Reading an antibody interface, mutation by mutation

A methionine at the very start of the target's chain lies in the site studied here, on a loop beside several helices. The target is a polymerase nucleotidyl transferase domain-containing protein from the Patescibacteria group, possibly just one domain of it.

Target: MISLRSKISQKILNLFFLNEGSDFYVNELANLIGEDPANVHKKLNQFAEEGLLAGEFRGKERYFSLVKDYPFLKEYKKIVLKGFGIERMIKEKVGKLEGVESVIIFGSYAKDKLSGGSDIDILVIGDFNSIDLQKILLEVQKLSNREINSVEMTKEEFDRRKRGDDAFLKDILDKEYIKVL

Starting antibody Fv: VH: DVQLQESGPSLVKPSQTLSLTCSVTGDSIEGEFWSWIRKFPGNRLEYMGYVFDEEYKGYNPSLKSRISITRDTSKNQYYLDLNSVTTEDTATYYCANGNLEYWGQGTLVTVSA VL: DIVLTQSPATLSVTPGNSVSLSCRASQSVSNYLHWYQQKSHESPRLLIKAASTRMSGIPSRFSGSGSGTDFTLSINSVETEDFGMYFCQQGFTTSGTFGGGTKLEIK

Predicted structure:
Amino acid sequence: MISLRSKISQKILNLFFLNEGSDFYVNELANLIGEDPANVHKKLNQFAEEGLLAGEFRGKERYFSLVKDYPFLKEYKKIVLKGFGIERMIKEKVGKLEGVESVIIFGSYAKDKLSGGSDIDILVIGDFNSIDLQKILLEVQKLSNREINSVEMTKEEFDRRKRGDDAFLKDILDKEYIKVL
Amino acid sequence: DVQLQESGPSLVKPSQTLSLTCSVTGDSIEGEFWSWIRKFPGNRLEYMGYVFDEEYKGYNPSLKSRISITRDTSKNQYYLDLNSVTTEDTATYYCANGNLEYWGQGTLVTVSA
Amino acid sequence: DIVLTQSPATLSVTPGNSVSLSCRASQSVSNYLHWYQQKSHESPRLLIKAASTRMSGIPSRFSGSGSGTDFTLSINSVETEDFGMYFCQQGFTTSGTFGGGTKLEIK
């Protein structure tokens, strides 16, 4: 079983688990996660030696991709995404925004059905500055290489719609969702 | 470098719980997978299971109902509890990291009346 | 449950000769098979991970090959420090199954 202690490892694995069908070359990945290319290269090679990643040359660049049959991959995905990845990023960064009361992830991510073209859908409840939220979400999108679609509402609006059996909220709350905040 | 050391009783009576401690030095146990392995008389090795944290653990199905692996990050230790032991649980017990690269020295535990 | 069968059970060899140790899985483990050495009164030592990747500090005379169900550990020009037990282990399931071992002994 591989170590999940390294910050670089956590960032690399977060990127791959959010983009399972994708491949990346060293400098591309280093730029996306904001880390030194030499350190990223060393870690990618270590993951390839473990059999977690597969490396393939395309011209002058070596591309890395996730090996789908790697042992315990589902367990690694849950640990990384929940403890060190996108769920933690949303909790910490969006949770610091003044006036946010709760954040819910729904849709394909929450159902563990995220595909290469899917966005991450979130519901943000509270009385906050929408422009500041979007700035935070742009940062999270860059770090995760995923589009994040936000639905915003006040607590009063949420409670009113919930009492009125709103179709949108019923669809979210009657299915799998993740309360992050 | 990471160093592992097993400790606990060398003799346990049948039906009791075998409890062992692995003390880890040189690095924190947090963010890592930690394993227990045992070697029976006759040179047969058995992987017993792993712990990552309180939520993420995995046990050999042959031991599922009897085994518990836990950790204490404040002491930098992790533990093996094996319930309802018999003489067939007599073995040398090893702690190791998740990829089985770093091993403790092993401790012989005898289960005898 | 995955069974790993190691053969032979015992290999007697004169130092300087080369040997091959076999490990066969009852079902595919892809390349997630690992090789360990255990000398008398020592803990197991990981030699080869993922079928063929030699660990740092392991002499180049050790090599691993195979995938799926059939795996081989080769030792070119056996040295006196190489005698002991050799185990294969599958890292594919939570059972973490070990083979029964091959004893490498001096002829």

All structures and changes in binding come from computation, not measurement. Numbering runs sequentially along each chain. Antibody residues are marked VH or VL, and unmarked residues are the target's. Each step mutates the template, the best design so far, and is compared with it.

Step 1. Might phenylalanine in place of VH Tyr56 be expected to bind the target more poorly?

Result: No; binding should be similar, and the template stays. Either ring at this CDR-H2 position rests against Lys78 and Ile79, so the hydroxyl appears dispensable.

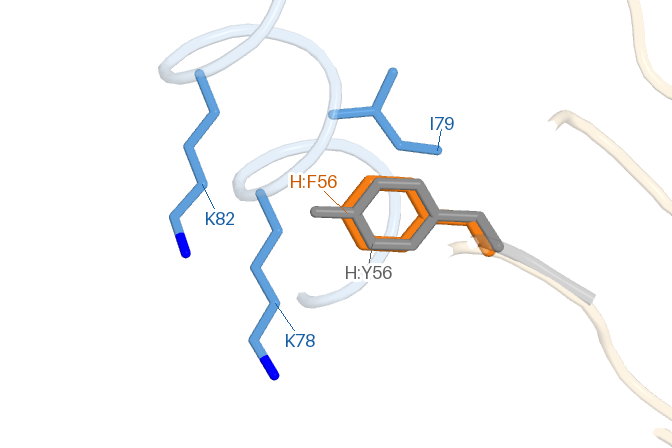
Phenylalanine (orange) in place of VH Tyr56 (gray), with the target's Lys78, Ile79 and Lys82 in blue. The close-ups each come from a single predicted structure, whose polar contacts are dashed; the discussion ignores those that don't recur across predictions.

Step 2. Do glutamate in place of VH Asp27, leucine in place of VH Phe33 and tyrosine in place of VL Thr53 weaken the predicted interaction?

Result: Yes, greatly, and they are dropped. No reliable complex emerges. In the template's CDR-H1, VH Asp27 pairs with Arg5, and VH Phe33 lies against Met1, Leu4, Tyr76 and Ile79. Disturbing either could matter, but the causes cannot be separated.

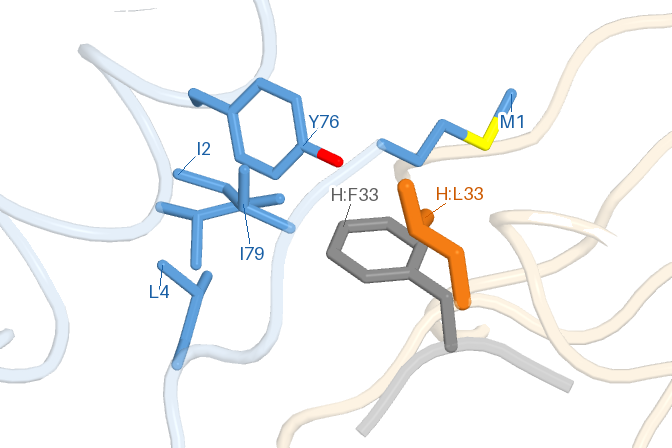
Leucine in place of VH Phe33, with Met1, Ile2, Leu4, Tyr76 and Ile79.

Step 3. Do aspartate in place of VH Glu32, isoleucine in place of VH Tyr56 and leucine in place of VL Phe92 cost any predicted binding?

Result: No, modelled binding gains, and all three enter the template. The shorter acid keeps its salt bridge to Arg5 and hydrogen bond to Ser3. VH Ile56 adds Glu75 to its neighbours, and VL Leu92 settles onto Pro71, which the phenylalanine only grazed. Compact aliphatic groups may fit these surfaces better, though the credit is shared.

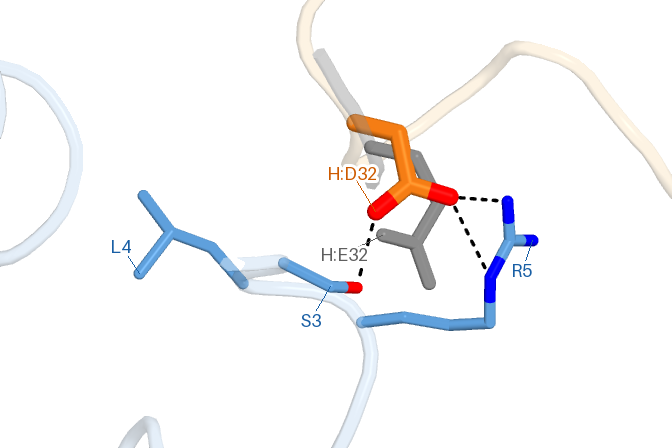
Aspartate in place of VH Glu32, with Ser3, Leu4 and Arg5.

Step 4. Is predicted binding affected by aspartate in place of VH Ser28, tryptophan in place of VH Glu30 and serine in place of VH Gly98?

Result: It seems so: modelled binding weakens, and the template stays. VH positions 28 and 30 still hold Arg5 through the backbone, and VH Ser98 adds a hydrogen bond to Met1. VH Phe52 loses Leu4, but the contacts do not clearly explain the decline.

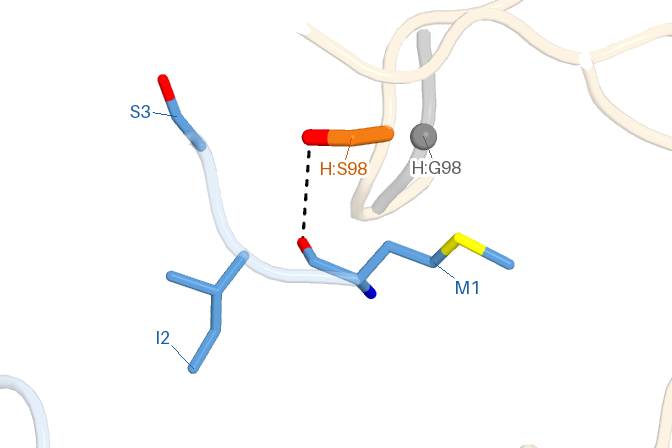
Serine in place of VH Gly98, with Met1, Ile2 and Ser3.

Step 5. With tyrosine in place of VH Phe33 and alanine in place of VL Gly91, is the antibody predicted to bind less well?

Result: Yes, far less well, so neither is kept. VH Tyr33 gains a hydrogen bond to the Ile2 backbone, while VL Ala91 makes only glancing contacts. CDR-H1 loses hydrogen bonds to Ser3, Leu4 and Arg5, which may outweigh the gain.

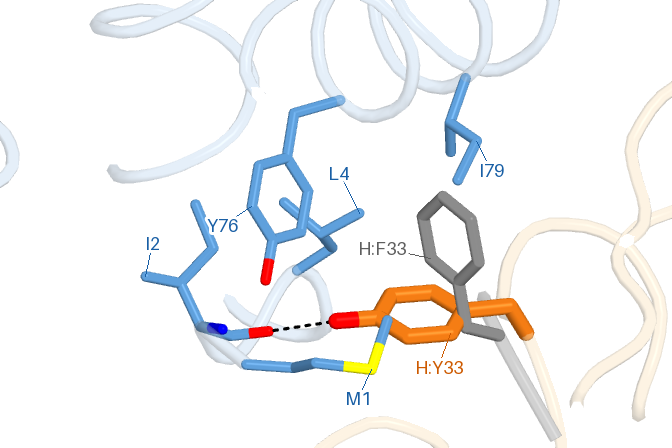
Tyrosine in place of VH Phe33, the old binder laid onto the new pose, with Met1, Ile2, Leu4, Tyr76 and Ile79.

Step 6. Would methionine in place of VH Gly98 and tryptophan in place of VH Asn99 be worth keeping for predicted binding?

Result: No, computed binding declines. These larger CDR-H3 residues reach Phe72, Met1 and Tyr76, but backbone hydrogen bonds to Met1 and Leu4 disappear, as does the bond to Ser3. Their bulk may displace the target's opening loop.

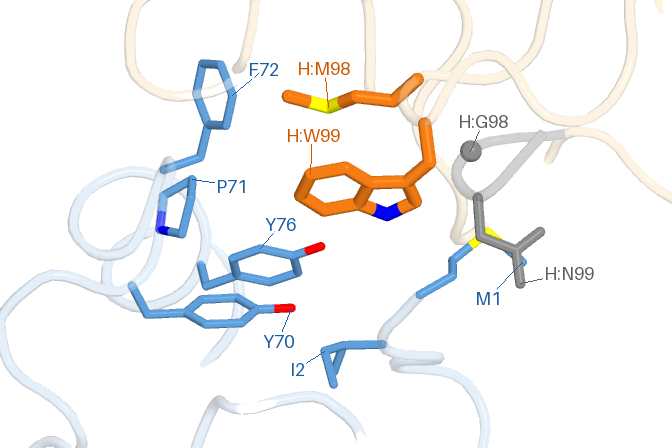
Methionine and tryptophan in place of VH Gly98 and VH Asn99, with Met1, Ile2, Tyr70, Pro71, Phe72 and Tyr76.

Step 7. Might a variant with tryptophan in place of VH Tyr50 and alanine in place of VH Asn99 be expected to bind more poorly?

Result: No; it should bind better, and becomes the template. The broader ring keeps Met1 and Phe72 and extends to Glu75, while the alanine, like the asparagine, only brushes Met1. VH Phe33 regains Leu4 and VL Tyr32 regains its bond to the Gly51 backbone, although VH Asp32 loses its bond to Ser3. Either mutation could be responsible.

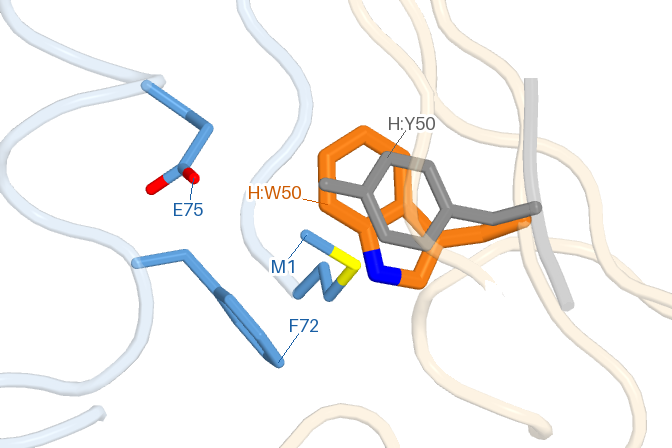
Tryptophan in place of VH Tyr50, with Met1, Phe72 and Glu75.

Step 8. Does tyrosine in place of VH Phe33, on its own, weaken the predicted interaction?

Result: No, the modelled interaction tightens, and the mutation is kept. The ring still meets Leu4, Tyr76 and Ile79, and now hydrogen-bonds to Tyr76 and the Ile2 backbone. The pose shifts, bringing VH Trp50 onto Ile79 while CDR-H1 gives up backbone bonds to Leu4 and Arg5. A hydroxyl seems useful here, so the decline in step 5 may reflect VL Ala91 or the earlier template.

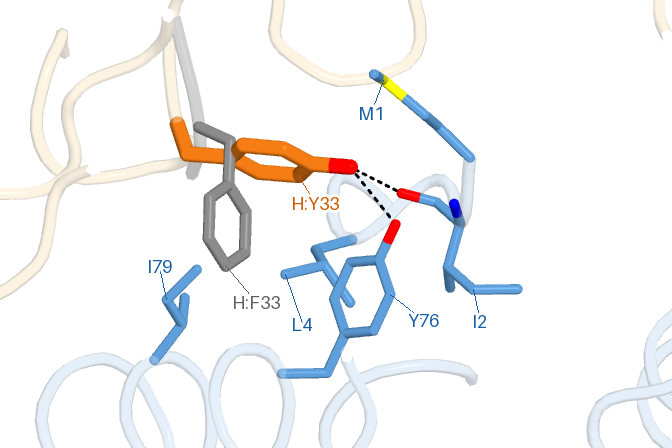
Tyrosine in place of VH Phe33, the old binder laid onto the new pose, with Met1, Ile2, Leu4, Tyr76 and Ile79.

Step 9. Do glutamate in place of VH Asp32 and asparagine in place of VL Gly91 cost any predicted binding?

Result: Yes, a great deal; both are discarded. No dependable pose remains to inspect. Glutamate paired with Arg5 in the starting design, so suspicion leans toward a polar amide near Pro71 and Phe72, though the shifted pose might also disfavor the longer acid.

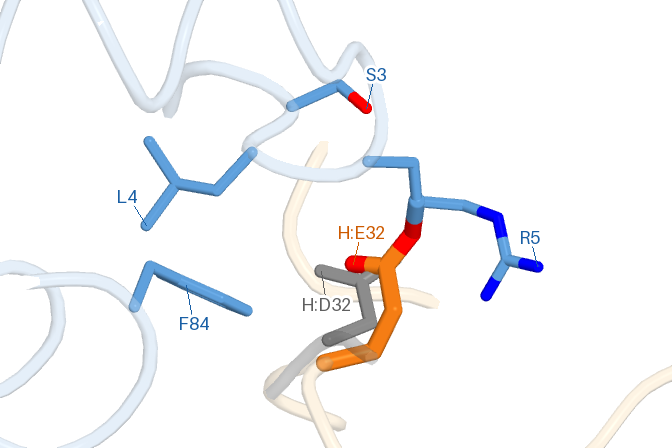
Glutamate in place of VH Asp32, with Ser3, Leu4, Arg5 and Phe84.

Step 10. Is predicted binding affected by tryptophan in place of VH Phe52, arginine in place of VL Tyr32 and alanine in place of VL Gly91?

Result: It seems so: modelled binding weakens, and the template stands. VH Trp52 adds Phe84, but VL Arg32 keeps only Tyr70, where the tyrosine also covered Pro71, and VL Ala91 hardly engages. Losing the ring against proline may hurt, as may the loss of VH Glu101's bond to Ser3.

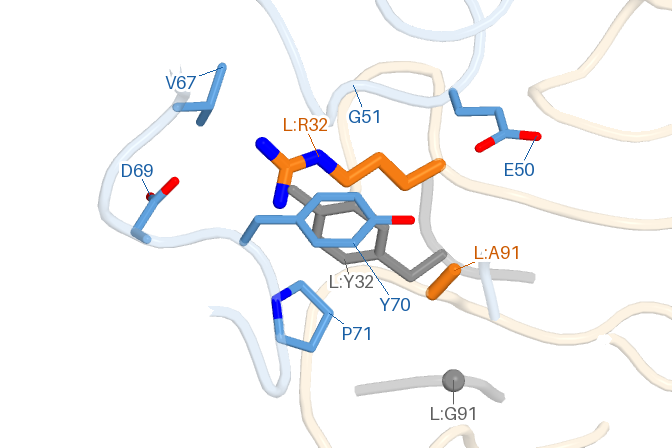
Arginine and alanine in place of VL Tyr32 and VL Gly91, with Glu50, Gly51, Val67, Asp69, Tyr70 and Pro71.

Step 11. With glycine in place of VH Ala99 and phenylalanine in place of VL Gly96, is the antibody predicted to bind less well?

Result: Yes, far less well, and neither is adopted. The complex cannot be placed with confidence. Glycine removes the methyl group beside Ser3, and a ring at VL position 96, which had no stable target contact, might crowd neighbouring loops.

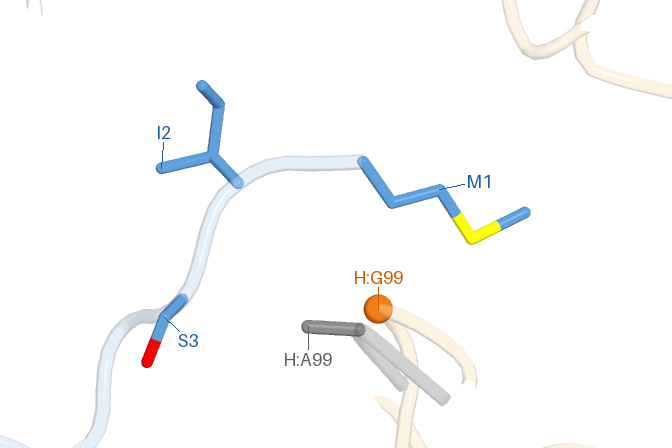
Glycine in place of VH Ala99, laid onto the earlier pose, with Met1, Ile2 and Ser3.

Step 12. Would tyrosine in place of VH Asp27 and arginine in place of VL Gly91 be worth keeping for predicted binding?

Result: No, computed binding declines. VL Arg91 reaches Met1, and the tyrosine lies against Arg5 but cannot offset its charge. VH Asp32 lets go too, so Arg5 loses both salt bridges, a plausible cause.

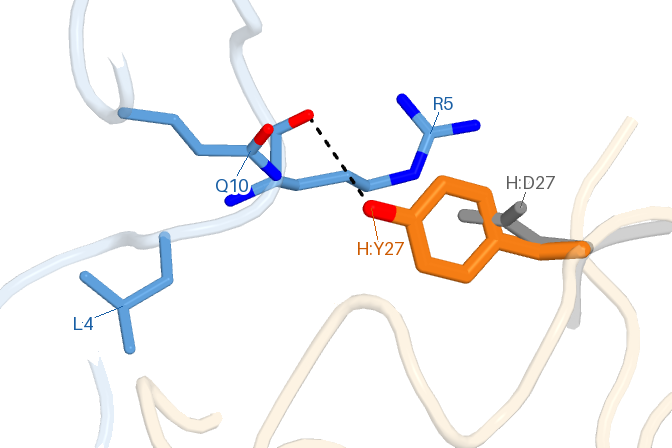
Tyrosine in place of VH Asp27, with Leu4, Arg5 and Gln10.

Step 13. Might a variant with tyrosine in place of VL Thr53 and valine in place of VL Gly91 be expected to bind more poorly?

Result: No; it should bind better, and both are carried forward. In CDR-L2, the tyrosine spans Gln46 and Glu49 on a helix that threonine scarcely reached. In CDR-L3, valine gives Met1 a nonpolar partner. Both add packing, and neither is tested alone.

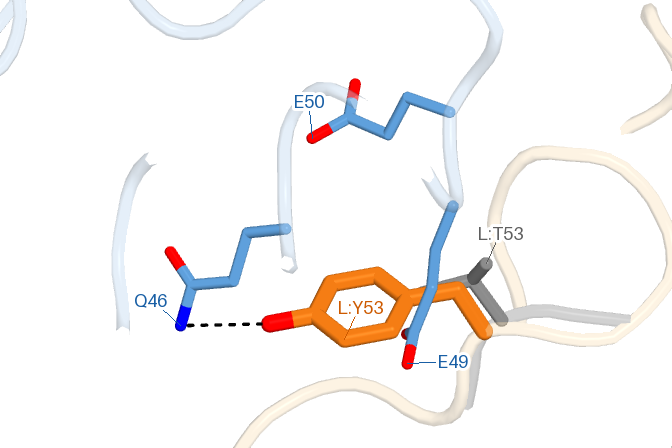
Tyrosine in place of VL Thr53, with Gln46, Glu49 and Glu50.

Step 14. Do leucine in place of VH Tyr33, glutamine in place of VH Glu55 and asparagine in place of VL Thr94 weaken the predicted interaction?

Result: Yes, it weakens in the model, and the template stays. Leucine picks up Met1 but loses Tyr76 and the bond to Ile2. Glutamine reduces a salt bridge with Lys82 to a neutral hydrogen bond, while VL Asn94 still touches Phe72. The two polar losses are likely contributors.

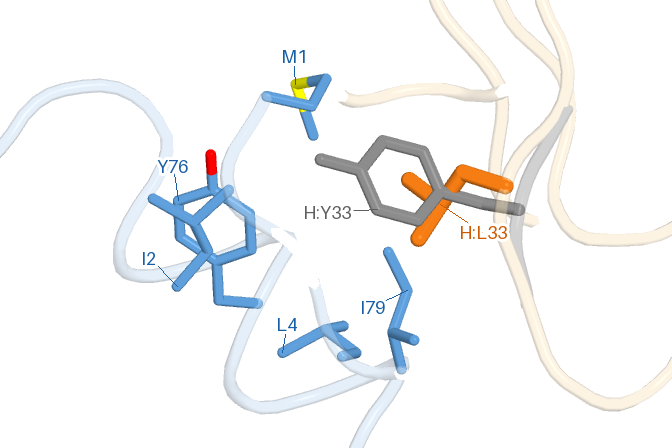
Leucine in place of VH Tyr33, with Met1, Ile2, Leu4, Tyr76 and Ile79.

Step 15. Do serine in place of VH Asp27, tryptophan in place of VH Tyr33 and arginine in place of VL Tyr32 cost any predicted binding?

Result: Yes, the modelled loss is large, and all are dropped. No trustworthy arrangement is found. The mutations remove an acid from Arg5, the hydroxyl beside Ile2 and a ring from Tyr70 and Pro71, and any could contribute.

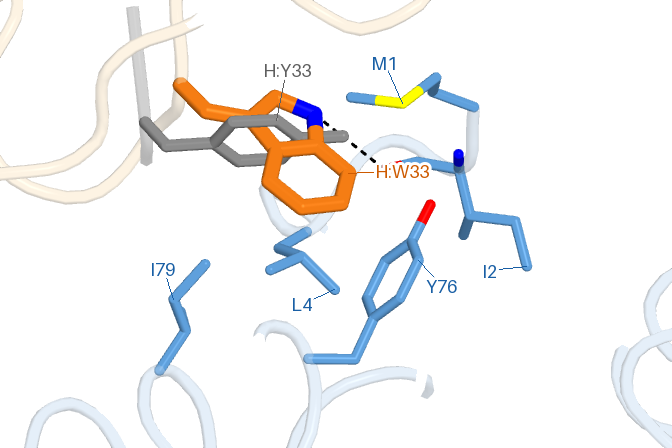
Tryptophan in place of VH Tyr33, with Met1, Ile2, Leu4, Tyr76 and Ile79.

Step 16. Is predicted binding affected by isoleucine in place of VH Tyr102, proline in place of VL Tyr53 and isoleucine in place of VL Thr94?

Result: It doesn't appear to be, and the template stays. The isoleucines preserve contact with Arg5 and Phe72, respectively, and proline keeps Glu49 but not Gln46. Even losing VH Asp27's salt bridge is tolerated, perhaps because VH Asp32 still pairs with Arg5.

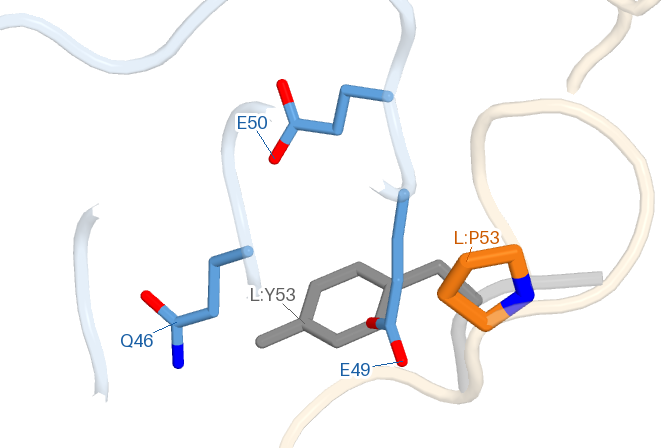
Proline in place of VL Tyr53, with Gln46, Glu49 and Glu50.

Step 17. With leucine in place of VH Glu55, arginine in place of VH Gly98 and tyrosine in place of VH Ala99, is the antibody predicted to bind less well?

Result: Yes, far less well, and none is kept. The pose becomes too uncertain to read. Lys82 is deprived of an acidic partner, and CDR-H3 gains bulk beside Met1 and Ser3, possibly causing the crowding suspected in step 6.

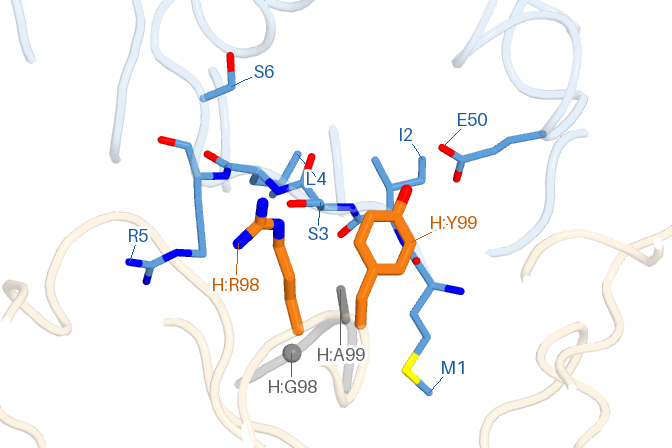
Arginine and tyrosine in place of VH Gly98 and VH Ala99, laid onto the earlier pose, with target residues Met1 through Ser6 and Glu50.

The best design comes from step 13 and carries VH Asp32, Tyr33, Trp50, Ile56 and Ala99, and VL Tyr53, Val91 and Leu92. Its interface is modelled with confidence, and it is predicted to bind far better than the start.

Best design: VH: DVQLQESGPSLVKPSQTLSLTCSVTGDSIEGDYWSWIRKFPGNRLEYMGWVFDEEIKGYNPSLKSRISITRDTSKNQYYLDLNSVTTEDTATYYCANGALEYWGQGTLVTVSA VL: DIVLTQSPATLSVTPGNSVSLSCRASQSVSNYLHWYQQKSHESPRLLIKAASYRMSGIPSRFSGSGSGTDFTLSINSVETEDFGMYFCQQVLTTSGTFGGGTKLEIK

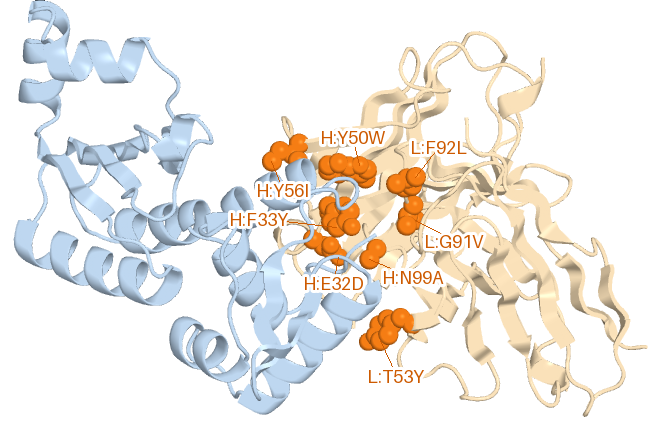
The whole complex, target pale blue and antibody pale orange, with side chains that differ from the start as orange spheres.

The predictions favor acids facing the target's basic residues: VH Asp27 and Asp32 at Arg5, and VH Asp53 and Glu55 at Lys82. They favor tyrosine at VH position 33, covering Leu4, Tyr76 and Ile79 while bonding to the Ile2 backbone, and hydrophobic side chains at VH positions 50, 52 and 56 around Ile79. The preferred light chain sets tyrosine and leucine against Pro71, valine against Met1 and VL Lys49 against Glu50, while VL position 53 appears more forgiving.

The predictions argue against bulk at VH positions 98 and 99, polar or charged residues at VL position 91, replacing VL Tyr32 with arginine, and stripping Arg5 of both salt bridges. These cautions come from combined mutations, so they are less certain than the predicted benefit of VH Tyr33, the only gain traced to a single change.